Interviewer: The target is a bacterial CopY family transcriptional regulator.

Target sequence: MAPLPNYRPRQLSLGPLETEILEIVWELGITTVKDVHERILSDPNRELAYTSVTTVLRRLTDKGWLTCNKQERAFYWQALLTREQAQAILAYDRLNRFLAIGNPDIVASFADSLDTASLDQIDAIASRLDAIRRQREGQQ

Starting binder: SSEDKEKLIKLVIEIDEAIDSGDYEKAIEKAKILIKLLIKMVKNGEDDSEEFELAAQMLELIIKHIKKLKQ

Predicted starting complex, target first:
Amino acid sequence: MAPLPNYRPRQLSLGPLETEILEIVWELGITTVKDVHERILSDPNRELAYTSVTTVLRRLTDKGWLTCNKQERAFYWQALLTREQAQAILAYDRLNRFLAIGNPDIVASFADSLDTASLDQIDAIASRLDAIRRQREGQQ
Amino acid sequence: SSEDKEKLIKLVIEIDEAIDSGDYEKAIEKAKILIKLLIKMVKNGEDDSEEFELAAQMLELIIKHIKKLKQ
């Protein structure tokens, strides 16, 4: 059972517009449809309907990349992960799926290339990771 | 340090890119560098960060599959 970061989106696949808008949300922080739309239109070569922004923000929320809160009669979105966390999760997921579908060549290459000292170091890192996870659960 | 945290994320991305392109020798080389950096961060008490945890999880996945091959 491979442990995950504190949070992982329910659906990891993103289309081009979803990726663009998620990047804008990371830039803006807690934001609104209006702010995202204005940010897109700040590029003079870009054109996008306001309703398309609303649809994509909702879709990103449904996929688990954003959260939406209602405050003072307005809806606000924010990202659940930093840009860096997202990049690492997507890299982790791609590697896990690649290994799971039975491509043993990279695993064999690692096994052939790693010596005992490197494997001991990996085990030490894994033990430290387990300790950190236990400590965080006790503090939260 | 923040520089070490940036290096961790860069290495994770580079390993992913190398695997995606089929350059397994590069992926292994970068993984060895990642191992050394994580050990350094443990020794320096810098291992209580989300960057450390994410990078360590990538290595944990790799060793899990290596152990499966050796059974």

Designer: Every structure and binding effect here comes from computation rather than measurement.

Interviewer: What does the first step, I66V in the binder's helix 3, do?

Designer: Predicted binding is essentially unchanged. V66 rests on target F110 and A111, but the starting design has no reliable placement to compare with. The start remains the baseline, the design each step builds on.

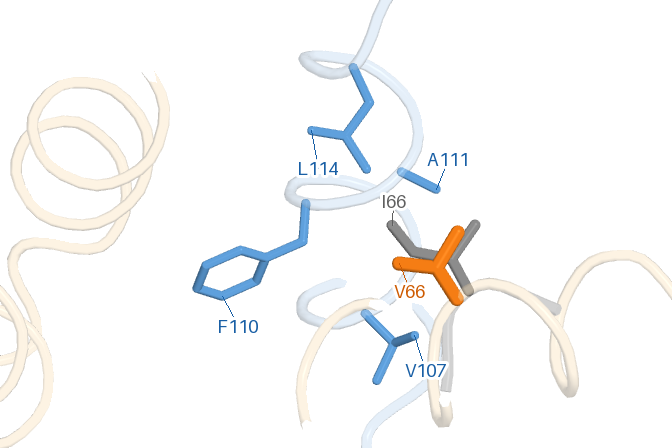
I66V near target F110 and A111, with the old side chain gray, the new one orange and target residues blue. The close-ups each come from a single predicted structure, whose polar contacts are dashed; a bond that most other predictions lack is treated as absent in the text.

Interviewer: And L59A+I62L+I66M, in the same helix?

Designer: It is computed to be neutral, and the baseline stays. Neither version docks convincingly, so contacts offer no explanation.

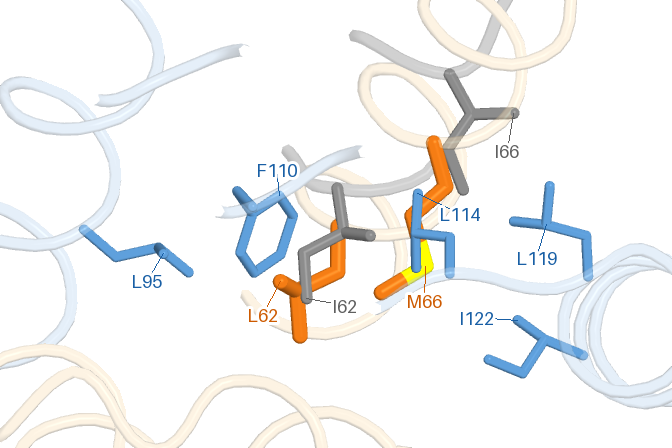
I66M and I62L with target L95, F110, L114 and I122.

Interviewer: What about D20L in helix 1?

Designer: Predicted binding stays level, and the edit is dropped. The leucine, replacing an acid, lies against target R94 to no evident benefit.

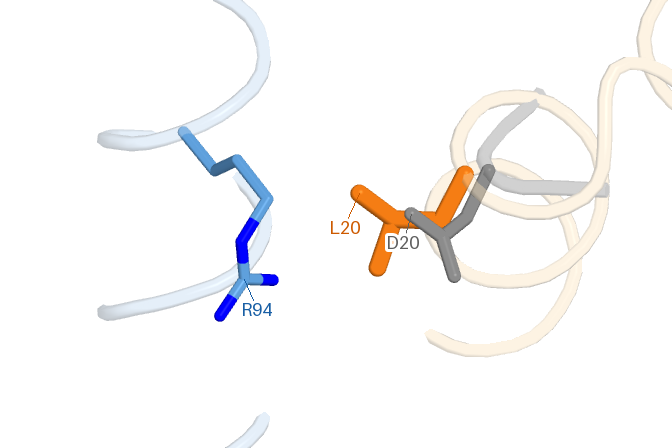
D20L beside target R94.

Interviewer: How does A56R in helix 3 fare?

Designer: It is predicted to boost binding greatly and becomes the baseline. The previously unplaced binder now has a defined position, with R56 against target L129 and I132. Arginine's long hydrocarbon stem plausibly covers nonpolar surface that alanine cannot reach, outweighing any repulsion from the target's nearby R136.

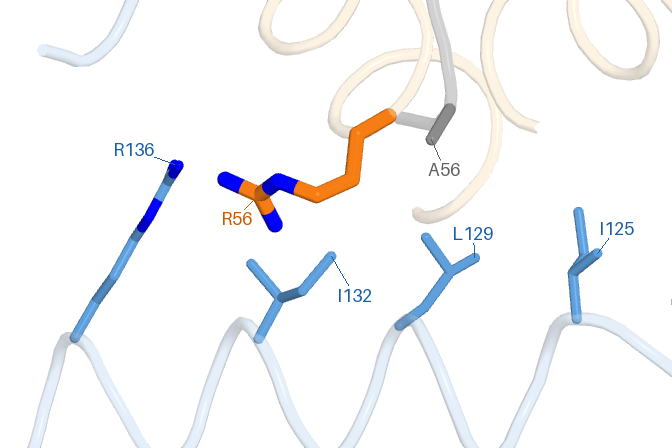
A56R with target I125, L129, I132 and R136.

Interviewer: What comes of I13L in helix 1?

Designer: It is predicted to be tolerated, without gain, and is not kept. Either isomer leans on target R94. Elsewhere, binder E53 picks up target A2, while binder V42 and L69 lose target I125 and A108, respectively.

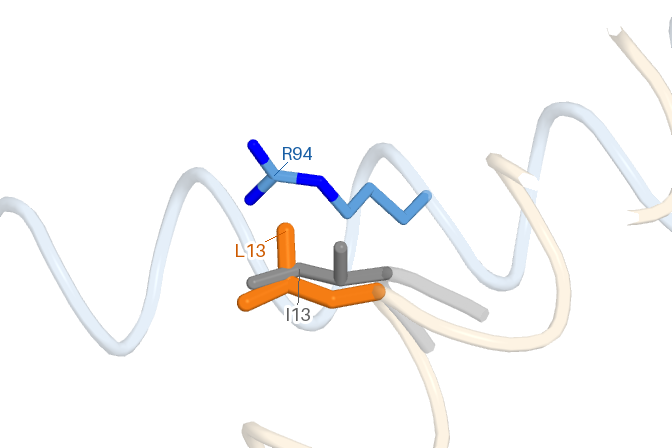
I13L next to target R94.

Interviewer: And L8F+I13V+L69I, across helices 1 and 3?

Designer: Predicted binding is far weaker, so the baseline stands. There, binder L8 grazes target A91, I13 meets target R94, and L69 covers target V107 and A108. The variant has no dependable placement. Added bulk or altered branching could be responsible, but the edits cannot be separated.

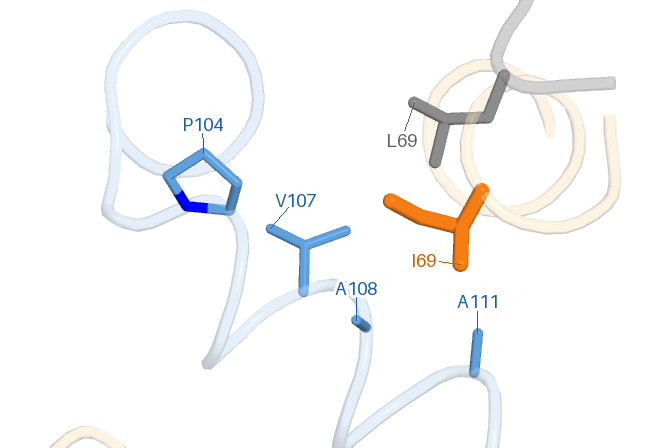
L69I with target P104, V107, A108 and A111.

Interviewer: What does I9Y+Q57R+H65N do in those helices?

Designer: It is predicted to improve binding, and all three edits carry forward. Binder Y9 keeps isoleucine's contact with target Q87 and adds A91. Position 57 trades target P3 for L4 while retaining Y92, and position 65 stays on target L99. Binder L54 also gains target L4. The larger side chains may cover more surface, though no single edit can take the credit.

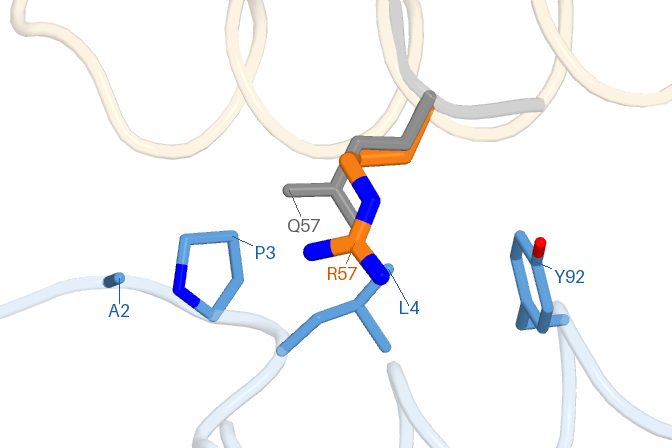
Q57R with target A2, P3, L4 and Y92.

Interviewer: How about Y9W+I35K+I39T?

Designer: This is computed to be highly unfavorable and is discarded, with no clear docking left. In the baseline, Y9 touches target Q87 and A91. On helix 2, I35 sits against target L114 and I122, and I39 against target Q121 and I125. Charged or polar replacements probably suit that largely greasy patch poorly, although the bulky tryptophan may contribute.

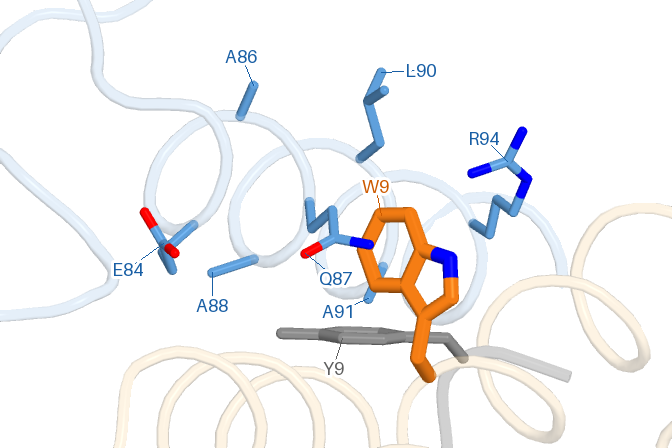
Y9W with target Q87, A88, L90 and A91.

Interviewer: What happens with Y24P+A31S+R57K?

Designer: It is predicted to impair binding severely, leaving the placement uncertain and the baseline unchanged. Beforehand, helix 2 sets Y24 on target I106 and A31 on target F98 and F110, while R57 meets target L4 and Y92. Proline removes an aromatic ring, serine brings a hydroxyl into nonpolar surroundings, and lysine offers fewer hydrogen bonds. Any could matter.

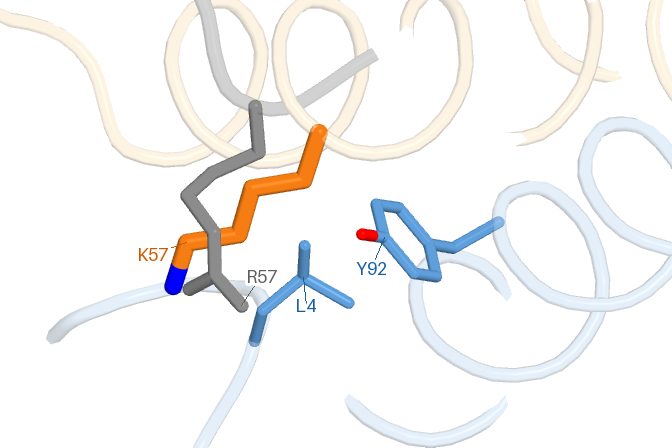
R57K beside target L4 and Y92.

Interviewer: And K32E+L34F+I39K, all in helix 2?

Designer: Predicted binding is much weaker, and the set is dropped. Baseline K32 lies along target F110 and S113, L34 only brushes target L95, and I39 meets target Q121 and I125. The variant's contacts cannot be trusted, but charge reversal, crowding by phenylalanine and loss of the hydrophobic I39 are all candidates.

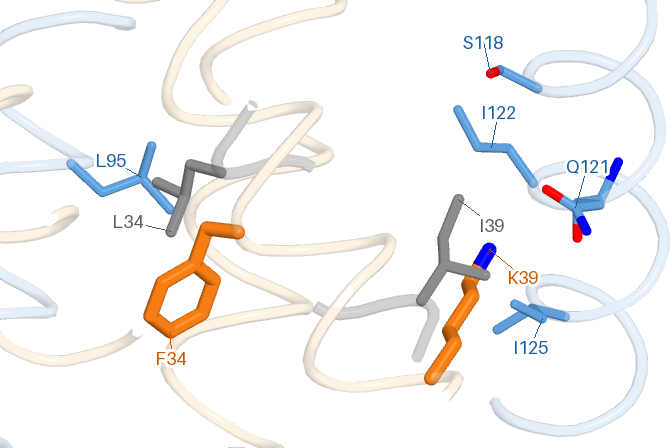
I39K and L34F with target L95, Q121, I122 and I125.

Interviewer: Where does I13L+D20Y+I62L lead?

Designer: It is predicted to be very damaging and is rejected, with no credible docking. In the baseline, I13 touches target R94, D20 skims target R97, and I62 rests on target L95. Since I13L alone is tolerated on an earlier baseline, suspicion leans toward the other two edits.

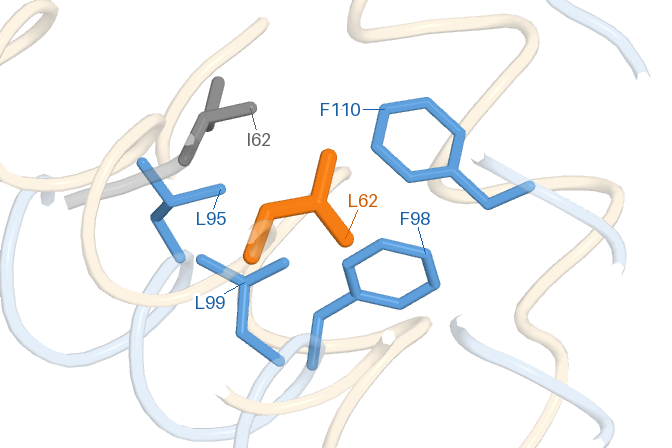
I62L among target L95, F98, L99 and F110.

Interviewer: What about V12S in helix 1?

Designer: Predicted binding hardly moves, so valine stays. Serine touches the same target residues, A91 and R94. Binder D16 loses its salt bridge to target R94 and binder I13 also lets go of that arginine, while binder M58 gains target A91 and Y92. Such shifts may offset each other.

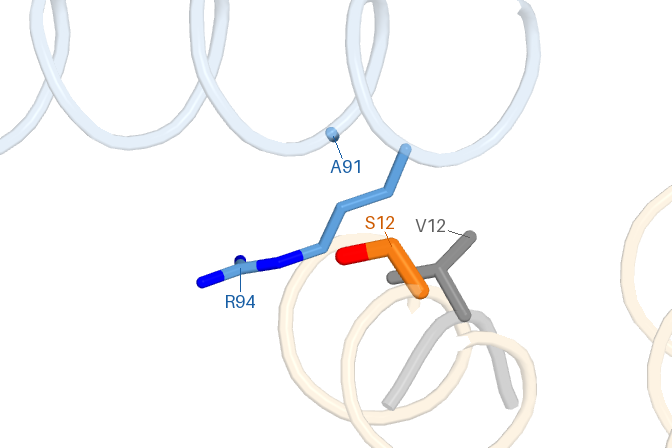
V12S beside target A91 and R94.

Interviewer: How does I39S+L54G+N65S fare?

Designer: It is predicted to diminish binding sharply, and the baseline holds. Binder I39 originally meets target Q121 and I125, L54 meets target L4 and A88, and N65 meets target L99. The variant finds no definite position. Every replacement is smaller, probably sacrificing packing, and glycine may also loosen helix 3.

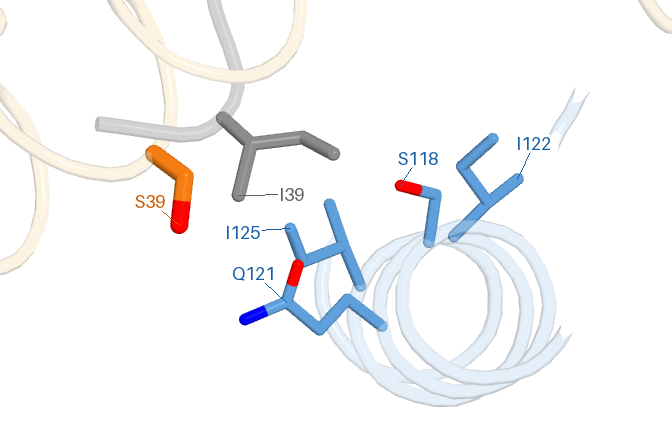
I39S with target S118, Q121, I122 and I125.

Interviewer: And I19V+K32P+E60H, one edit per helix?

Designer: That is computed to be strongly unfavorable and is set aside. Binder I19 starts on target F98, K32 on target F110 and S113, and E60 on target L129, but no reliable contacts remain afterward. Proline lacks the backbone hydrogen bond donor needed within a helix, making K32P a plausible, unproven cause.

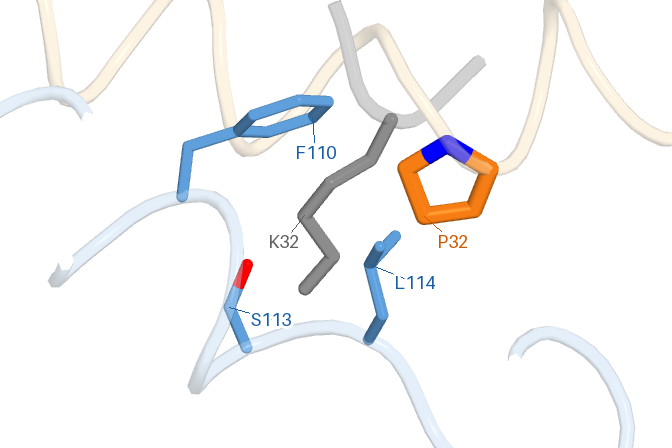
K32P with target F110, S113 and L114.

Interviewer: What does L69V do near the end of helix 3?

Designer: It is predicted to be tolerated but is not adopted. Leucine touches target V107 in this baseline, and valine touches both V107 and A108, so the smaller hydrophobic residue seems sufficient.

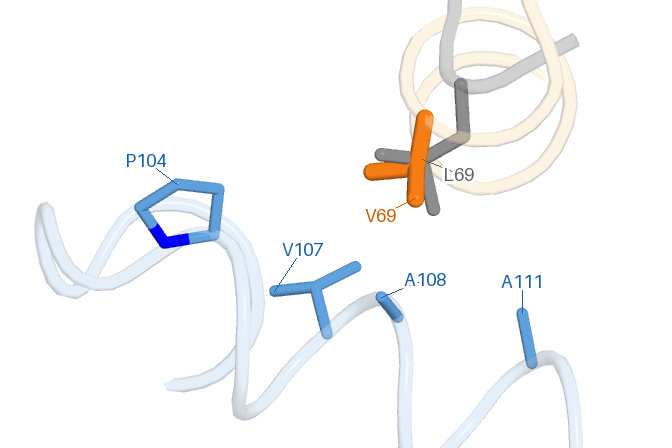
L69V with target P104, V107, A108 and A111.

Interviewer: And Y9D in helix 1?

Designer: Predicted binding is far weaker, so tyrosine stays. Its ring lies against target Q87 and A91, whereas the aspartate variant cannot be placed with confidence. A short acid presumably gives up that packing and may be repelled by the target's nearby E84.

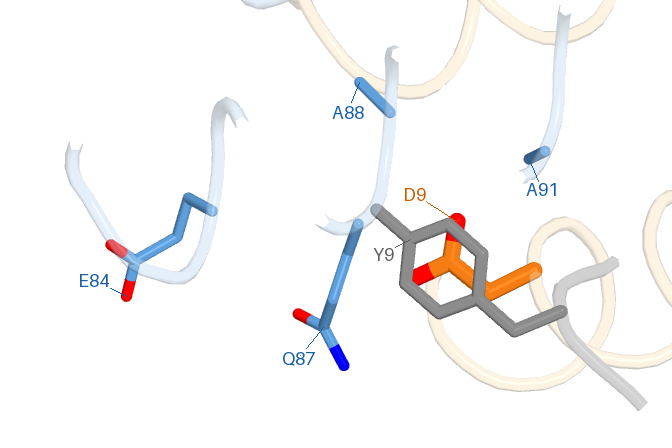
Y9D with target E84, Q87, A88 and A91.

Interviewer: What comes of I35L+V42I+E50M?

Designer: It is predicted to be advantageous and becomes the baseline. In helix 2, L35 preserves the contacts with target L114 and I122. Where V42 only grazes target I125 and R128, I42 nestles against I125 and L129 and makes a backbone hydrogen bond with R128. In helix 3, E50 scarcely reaches target M1 and P3, while M50 lies against P3, L4, E84 and Q85. Fuller nonpolar packing and one less acid near target E84 could explain the gain, which belongs to the edits jointly.

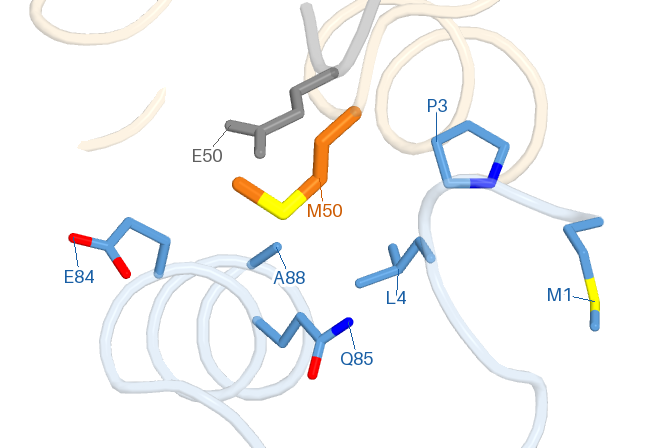
E50M with target P3, L4, E84 and Q85.

Interviewer: How about V12S+D47E+I66V?

Designer: It is computed to make little difference, so the baseline is retained. Binder S12 adds a hydrogen bond to target R94. In the binder's loop, E47 keeps aspartate's backbone hydrogen bond with target R136 and adds a salt bridge to R128. V66 extends the contact with target A111 to F110 and L114. However, binder D16 loses its salt bridge to target R94, and binder R57 its hydrogen bond to the backbone of target L4, so gains and losses may cancel.

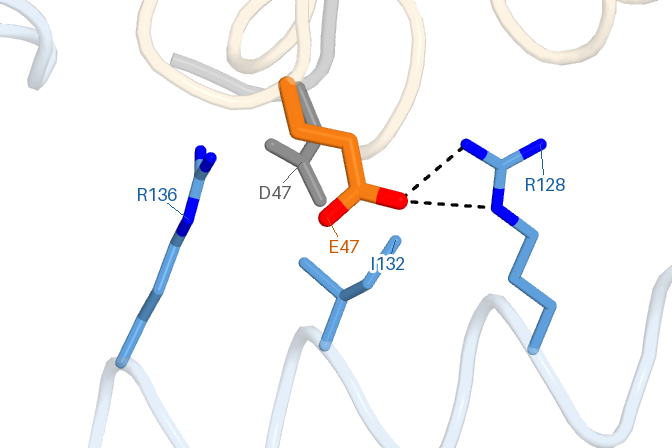
D47E with target R128, I132 and R136.

Interviewer: Which design comes out best overall?

Designer: The one carrying I9Y+I35L+V42I+E50M+A56R+Q57R+H65N. Its predicted binding is far stronger than the start's, and its interface is modelled with confidence.

Final binder: SSEDKEKLYKLVIEIDEAIDSGDYEKAIEKAKILLKLLIKMIKNGEDDSMEFELARRMLELIIKNIKKLKQ

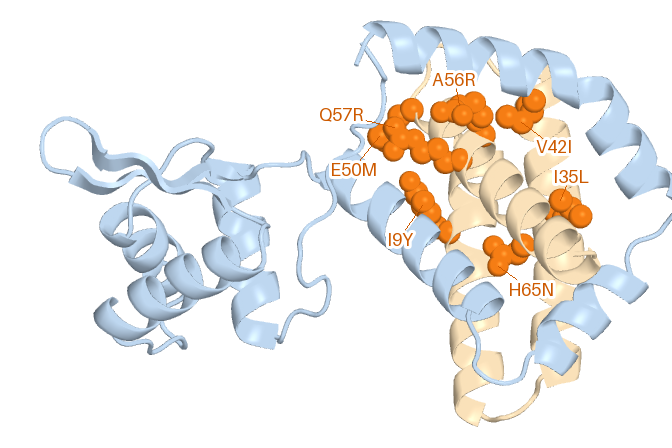
The final complex, with the target pale blue, the binder pale orange and side chains that differ from the start as orange spheres.

Interviewer: What does this target want from a binder?

Designer: The predictions favor a broad, mostly nonpolar face spanning all three helices. The clearest single-edit evidence supports a long side chain at binder position 56, where arginine reaches target L129 and I132, and tyrosine over a short acid at 9, against target Q87, A88 and A91.

Grouped edits suggest hydrophobic residues at binder 35, 39 and 42 for the target's surface from L114 to L129, and methionine at 50 and arginine at 57 for its N-terminal loop. In the final model, binder I19, I28 and A31 cover the patch around target F98 and F110, while M58, L61 and I62 surround target L95. Binder D16 forms salt bridges with target R94 and R97, as binder E53 does with target R136.

Serine at binder 12 and valine at 69 are predicted to be tolerated. The predictions disfavor aspartate at 9, along with combinations that make 35 or 39 polar or put proline or glycine into the helices. Extra contacts alone do not guarantee stronger predicted binding.